Variants of a helical minibinder against PagP

A lysine stood out among the largely hydrophobic strand residues at the binding site on PagP, a lipid A acyltransferase from Legionellaceae. A 91-residue minibinder was modelled against these strands and the loops beside them. Every outcome here came from a computed assessment of a predicted structure, and nothing was measured.

Target sequence: MKRLISCLTIICALNRSAAAETTSSPCSRWISLLKPVCQRIHQTWTEGHDDMYFSGYAWHNRYTYRPEKIKSYNEAAWGGGLGKSLFDEKGNWHGLYAIAFLDSHRHIEPAVGYAYLKTASVNKDIKAGLGYSVLVTSRVDYDNVPFPGALPWVALFYKRTTVAATYIPGSAGAGNVLYILGKISL

Starting binder sequence: NFDAQEEDELQTPLAFHLGGLGMRLNDAIDDPEVSLEEVRAVREETRRAYRELEKRVPDGSPGPVLRFLLAAVAAFIAKSEEAEAAALAAN

Computed backbone of the complex, before any changes:
């Protein structure tokens, strides 16, 4: 019993070192320009806090949609997800997320992405953030073929709570939707 | 309706422009290759864009997203001022 436990402890310690070394290897094949981004994504996954995402509102731009069309759209964009995030050494925020929500036609739209927000303190308790997210998503209207995107993000951070907003740009009658989500760090 | 649509069309481009300037200002603060003069120039351009967007907010009461944007940019401007003050004090 004691010798088996001691062996497991040593094996766990060695595996931890090997895992750390192996974990950093996934970025070694990236080009030099992208290595810092890859390393930051990897760090966020391995060291980040667990997050829960909640959503429940999508605002269609009242100036690009006729009122009758807005009545036909679902603005109760119920959804949620999970993620990992951290503040880096400069205080900027990095988040990895996987969320799903109801779109304007009540179809489920999944999204997996990475968000990067530059931050600054508003006061001792609140940080404000501005940046963007890159993501892969799919839509029923597009035969659920995955496609990449990039969306602007703004956020306010208070302790473990975040309120974020993103804008989905588009054309008349398509896109131009403001999407609001909450996040709690566990 | 017409006046509201015209106002939104002007606000959206200004908001994207201001956001871009805020990101540039925040990046410039941390970049040792960016001179103090360059930081000041970006900061002044950011302040001008901030004031232009503010002028177009009806009744001075921005919506939630615009409030978040304006708060973030104001915080970035303040951060750049603190960084400059610290640099000058070190001399």
């Amino acid at each position: 019993m004691k010798r088996l436990i001691s062996c497991l402890t040593i094996i766990c310690a060695l595996n931890r070192s090997a895992a750390a070394e192996t974990t950093s290897s996934p970025c070694s094949r990236w080009i030099s320009l992208l290595k810092p981004v890859c390393q930051r994504i990897h760090q966020t996954w391995t060291e980040g806090h667990d997050d829960m995402y909640f959503s429940g509102y999508a605002w269609h731009n009242r100036y690009t949609y006729r009122p009758e069309k807005i009545k036909s759209y679902n603005e109760a964009a119920w959804g949620g997800g999970l993620g990992k995030s951290l503040f880096d050494e400069k205080g900027n925020w990095h988040g990895l997320y996987a969320i799903a929500f109801l779109d304007s036609h009540r179809h489920i739209e999944p999204a997996v992405g990475y968000a990067y927000l530059k931050t600054a303190s508003v006061n001792k308790d609140i940080k404000a953030g501005l940046g963007y997210s890159v993501l892969v998503t799919s839509r029923v209207d597009y035969d659920n073929v995955p496609f990449p995107g990039a969306l602007p993000w703004v956020a306010l951070f208070y302790k473990r709570t975040t309120v974020a907003a993103t804008y989905i740009p588009g054309s008349a009658g398509a896109g131009n939707v403001l999407y609001i989500l909450g996040k709690i760090s566990l | 309706n017409f006046d509201a649509q015209e106002e939104d069309e002007l606000q959206t481009p200004l908001a994207f422009h201001l956001g871009g300037l805020g990101m540039r200002l925040n990046d410039a603060i941390d970049d040792p290759e960016v001179s103090l003069e360059e930081v000041r120039a970006v900061r002044e351009e950011t302040r001008r864009a901030y004031r232009e967007l503010e002028k177009r907010v009806p009744d001075g009461s921005p919506g939630p997203v615009l409030r978040f944007l304006l708060a973030a940019v104001a915080a970035f401007i303040a951060k750049s001022e603190e960084a400059e003050a610290a640099a000058l004090a070190a001399n």

That lysine, target K118, formed a salt bridge with binder D27 and also met binder M23, N26 and F76. Binder helix 3 lay against the strands from V65 to K79, while the beginning of helix 1 reached target loop residues N61 and Y63. Each mutant was made from, and compared with, the best design so far, called the template. All substitutions were in the binder.

A72->Y scored far below the starting design. The alanine, in helix 3, had rested against target A128, and with tyrosine the complex could not be modelled with confidence. A methyl group lets a helix lie close to a sheet, and there was probably no room for a ring.

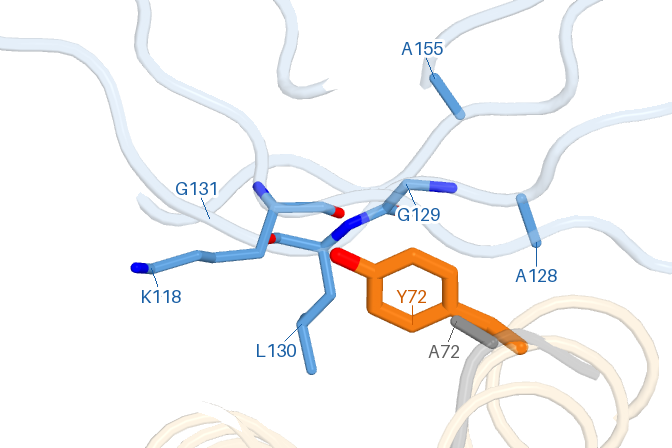
A72->Y laid onto the earlier pose, with the old side chain gray, the new one orange, and target residues including A128, G129 and L130 blue. In every panel, a dashed line is a polar contact in that particular model; some don't hold up in repeat predictions, and the text doesn't count them.

With F68->Y, predicted affinity decreased sharply. The phenylalanine in helix 3 had covered target V154, A155, L156 and V163, whereas the mutant had no reliable pose. Tyrosine adds only a hydroxyl, so the likely cost was fitting a polar group into a hydrophobic patch without a hydrogen-bond partner.

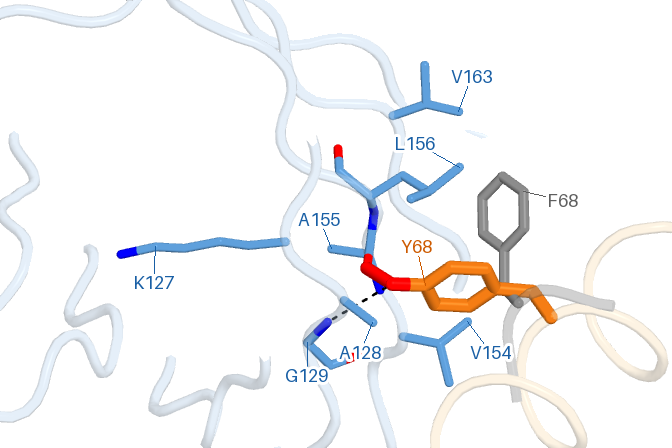
F68->Y among target residues including V154, A155, L156 and V163.

D30->F was a much poorer predicted binder. The aspartate in helix 1 had only grazed target K90, and no dependable placement emerged for the mutant. Trading an acid near a lysine for an exposed ring may have been unfavorable, but so faint a contact did not explain so large a loss.

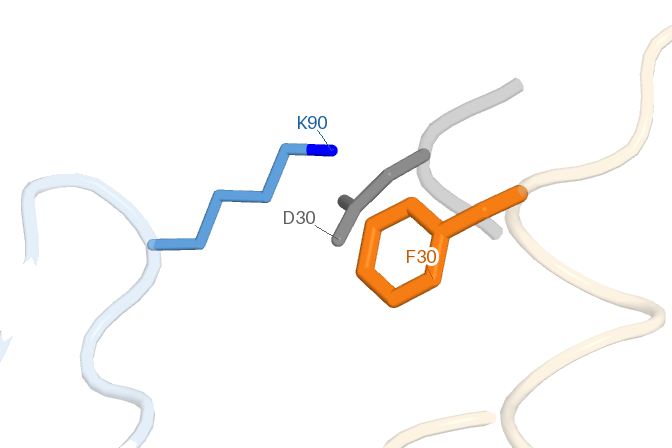
D30->F beside target K90.

F16->L/F68->M scored far above the starting design and became the template. Position 16, in helix 1, only brushed target P152 before and after. M68 kept the contacts with target V154, A155, L156 and V163 and added A164. Elsewhere, binder T12 reached target Y167, binder V65 reached target I180, and binder K79 hydrogen-bonded to the backbone of target T119, while binder L69 and A72 eased away from target L130 and A128. Flexible methionine plausibly let the helix settle better than a rigid ring had, although neither substitution was tested alone.

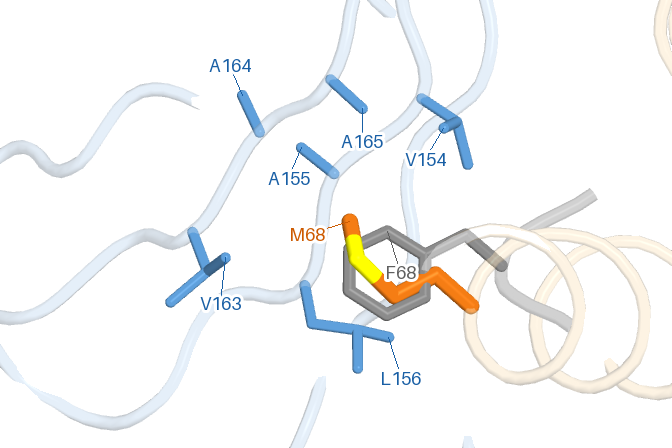
F68->M with target V154, A155, L156, V163, A164 and A165.

The modelled interaction got weaker with D27->W/M68->I. W27 lay against target Y116, K118, G131 and Y132 but gave up the salt bridge. I68 held target V154, A155 and L156 while losing V163 and A164. Binder M23 gained target P152, and binder T12 lost target Y167. The missing charge, the shorter reach of branched isoleucine, or both could have been responsible.

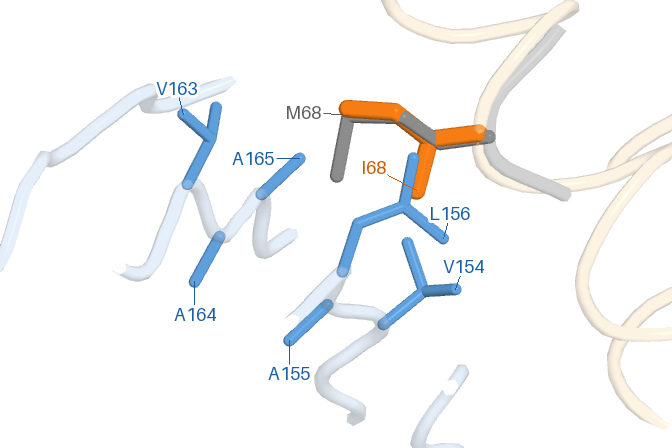
M68->I with target residues including V154, L156, V163 and A164.

Predicted affinity increased with D8->F/A71->I, and this mutant became the template. In the preceding template, D8 had been only marginally in touch with target N61 and Y63, whereas F8 leaned on target Y167 and L178. In helix 3, isoleucine turned alanine's glancing approach to target V122 into steady packing. Both substitutions added hydrophobic contact, and this pair alone could not apportion the gain.

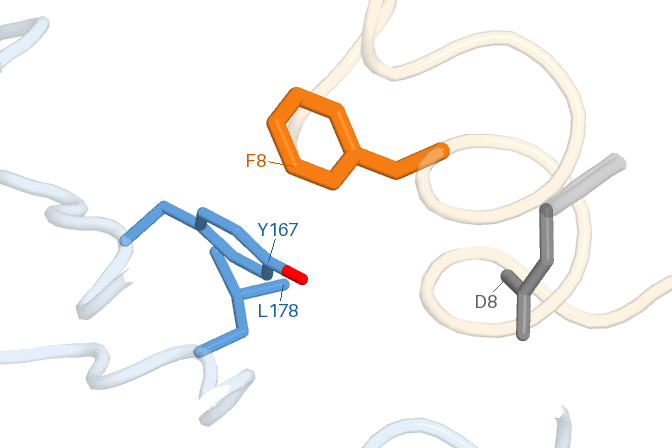
D8->F near target Y167 and L178, with the old binder laid onto the new pose.

F8->E scored about level with the template, which kept F8. Glutamate left target Y167 and L178 and hydrogen-bonded to target N61 instead. Position 8 apparently could use either a hydrophobic strand contact or a polar loop contact. This hinted that I71 had mattered in the previous gain, without proving it.

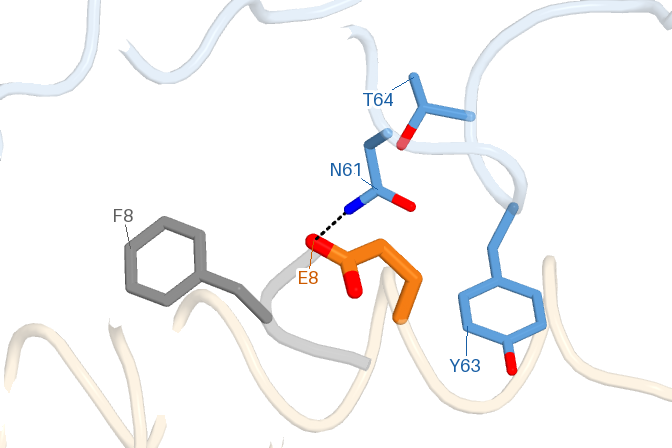
F8->E near target N61, Y63 and T64, with the old binder laid onto the new pose.

L69->F/I71->Y was a poorer predicted binder. F69 settled against target L130, which leucine had only skimmed, but Y71 made just fleeting contact with target V122 and L156, where isoleucine had sat firmly on V122. The binder shifted, and its F8 lost target L178. The extra aromatic bulk may have kept helix 3 from seating as before.

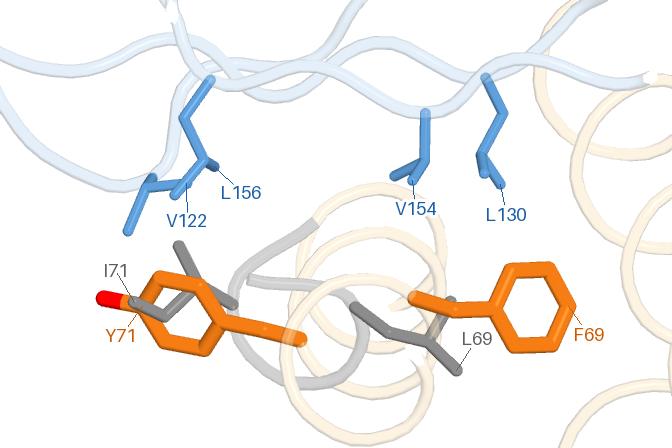
L69->F/I71->Y with target V122, L130, V154 and L156.

Predicted affinity decreased with F76->W. Tryptophan retained phenylalanine's contacts with target K118, T119, A120 and L130 and extended to A128 and G129. The contacts alone did not account for the decline. Possibly the larger indole crowded a place where helix 3 ran close to the sheet.

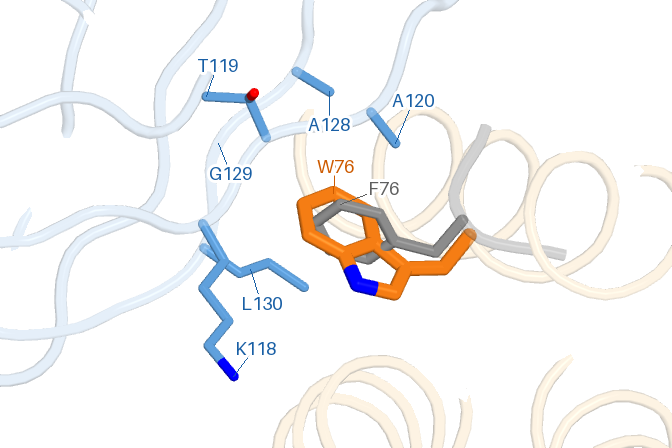
F76->W with target K118, T119, A120, A128, G129 and L130.

L10->V left the modelled interaction essentially unchanged and was not kept. Leucine in helix 1 had touched target Y63, while the shorter valine found no lasting partner, and binder F8 also lost target Y167. These contacts at the edge of the interface seemed to contribute little.

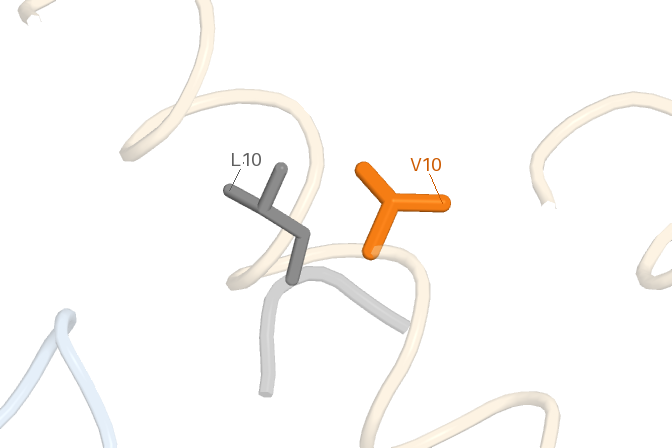
L10->V with the old binder laid onto the new pose and no target residue close enough to draw.

E9->W/A75->Y scored below the template. W9, in helix 1, kept glutamate's contacts with target W59, N61 and Y63 and added Y167 and N176. In helix 3, alanine had fitted against target A120 and V122, but Y75 met only V122, and binder I71 lost its hold on that valine. Tyrosine may have displaced its neighbor, although a cost from W9 could not be excluded.

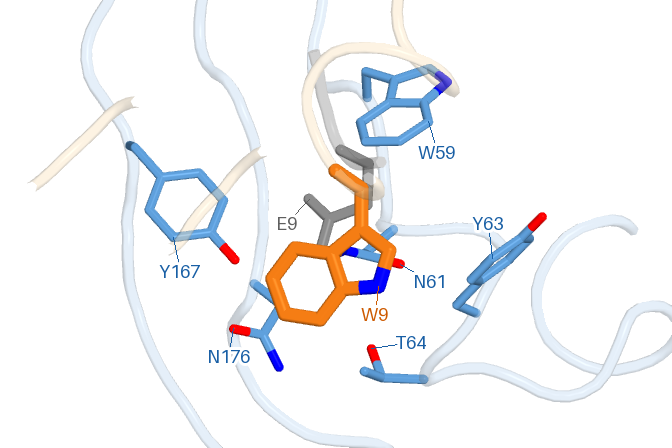
E9->W with target residues including W59, N61, Y63, Y167 and N176.

F76->Y was about as good a predicted binder as the template, so F76 stayed. The ring still lay on target K118, T119, A120 and L130, and tyrosine added hydrogen bonds to the backbone of K118 and L130. Binder F8 meanwhile lost target Y167 and L178. The new bonds may have just repaid the cost of burying a hydroxyl, which would explain why tyrosine was tolerated here and not at position 68.

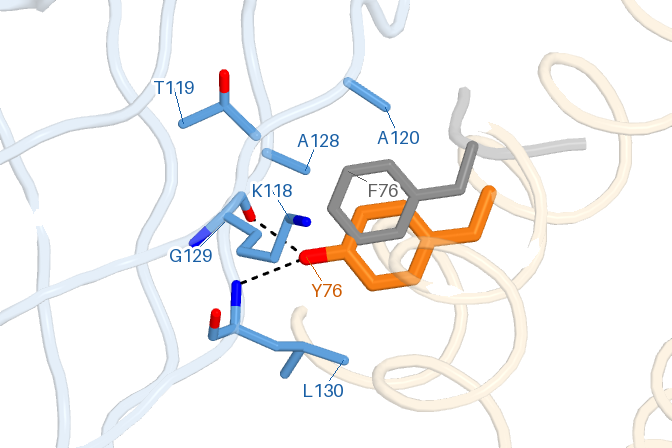
F76->Y with target residues including K118, T119, A120 and L130.

The modelled interaction got much weaker with N26->D/A75->R. N26 had rested on target K118, and A75 on target A120 and V122. The mutant adopted a different pose, with salt bridges from D26 to target R160 and from R75 to target D50. A long, charged arginine probably could not occupy alanine's tight hydrophobic spot, though its effect was not separated from that of D26. The new salt bridges evidently did not make up for leaving the original pose.

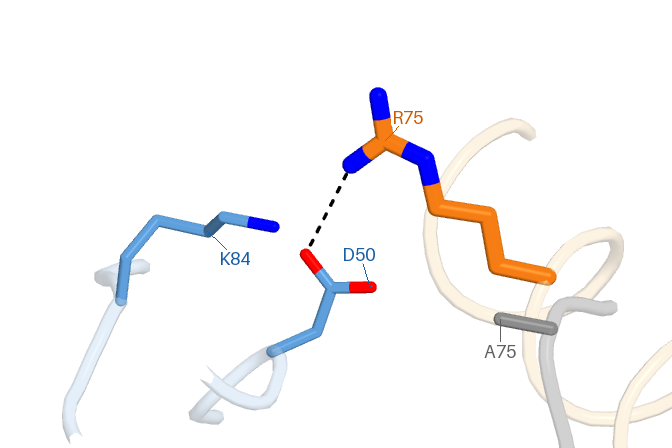
A75->R near target D50 and K84, with the old binder laid onto the new pose.

Predicted affinity held steady with E6->R, which was not carried forward. Glutamate had made passing contact with target R62, and arginine did the same with target W59. Indifference to a charge reversal suggested that this position early in helix 1 was peripheral.

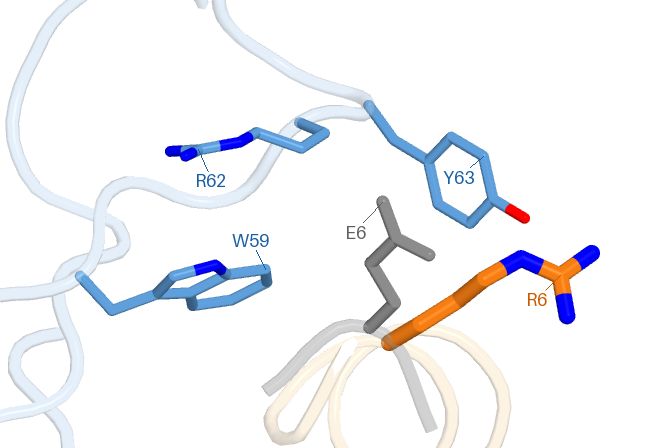
E6->R with target W59, R62 and Y63.

R48->E scored far below the template. The arginine, in helix 2, had no persistent contact with the target, and the mutant could not be placed with confidence. Interface contacts offered no explanation. An effect on the binder's own fold or charge balance was conceivable.

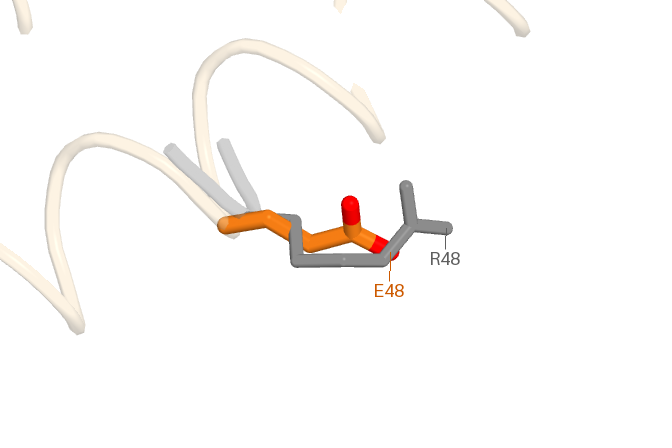
R48->E laid onto the earlier pose, with no target residue close enough to draw.

M23->L was a better predicted binder and became the template. Methionine in helix 1 had contacted target K118, L130, G131 and Y132, and leucine kept all but Y132. Leucine favors helices and has less flexibility to lose on packing, so it may have filled the same space at lower cost.

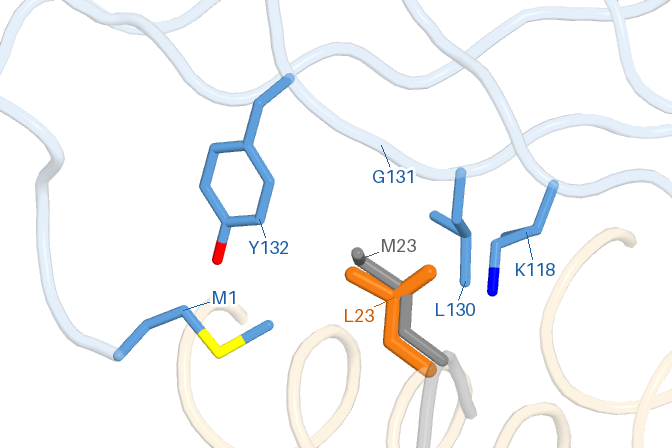
M23->L with target residues including K118, L130, G131 and Y132.

F2->Y/L23->F scored about the same as the template and was not adopted. In the binder's N-terminal loop, F2 had lain against target Y57 and W59, while Y2 had no stable contact. F23 kept target K118 and G131 and exchanged L130 for Y116 and Y132. Binder N26 and D27 gained packing against target K118, and N26 hydrogen-bonded to the backbone of target T119, while binder A75 lost target A120. Gains and losses may have cancelled.

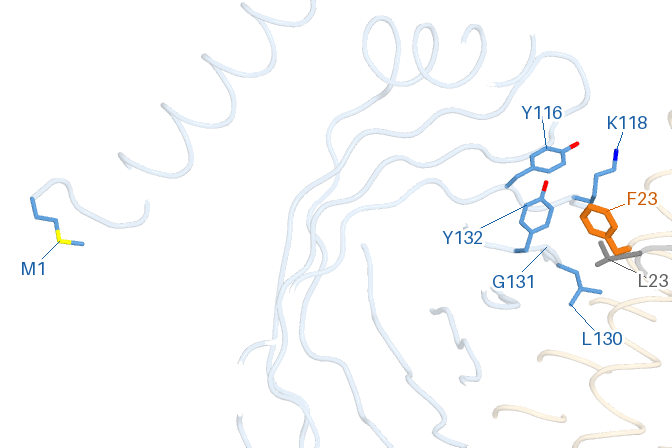
L23->F with target residues including Y116, K118, L130, G131 and Y132.

The best design overall carried D8->F/F16->L/M23->L/F68->M/A71->I. It scored far above the starting design, and its interface was predicted with confidence.

Final binder sequence: NFDAQEEFELQTPLALHLGGLGLRLNDAIDDPEVSLEEVRAVREETRRAYRELEKRVPDGSPGPVLRMLLIAVAAFIAKSEEAEAAALAAN

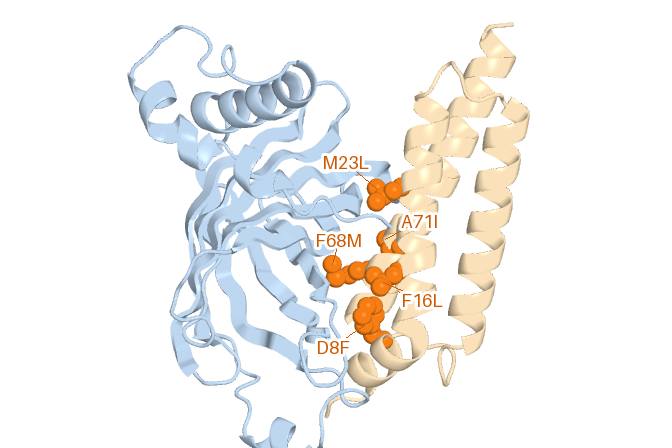
The whole final complex, with the target pale blue, the binder pale orange, and side chains that differ from the start as orange spheres.

Taken together, the predictions favored a closely fitted hydrophobic face on binder helix 3. The best designs had methionine at 68 over the target patch of V154, L156 and V163, isoleucine at 71 against target V122, and alanines at 72 and 75 where the helix approached the sheet. Position 76 suited phenylalanine or tyrosine beside target K118 and L130. Binder V65 and K79 flanked this face but were never varied. On helix 1, leucine was preferred to methionine at 23, and the best design kept D27 paired with target K118. The evidence for positions 27, 71 and 75, and for methionine at 68, came from paired substitutions and was less certain. Positions 6, 8 and 10 were more forgiving.

The predictions disfavored tyrosine at 68 or 72, tryptophan at 76, and the mutants with bulkier residues at 69 and 71 or at 75. They also argued against D30->F and R48->E, despite little or no target contact at those positions. On this surface, side chains that matched the available space generally fared better than those that simply touched more of the target.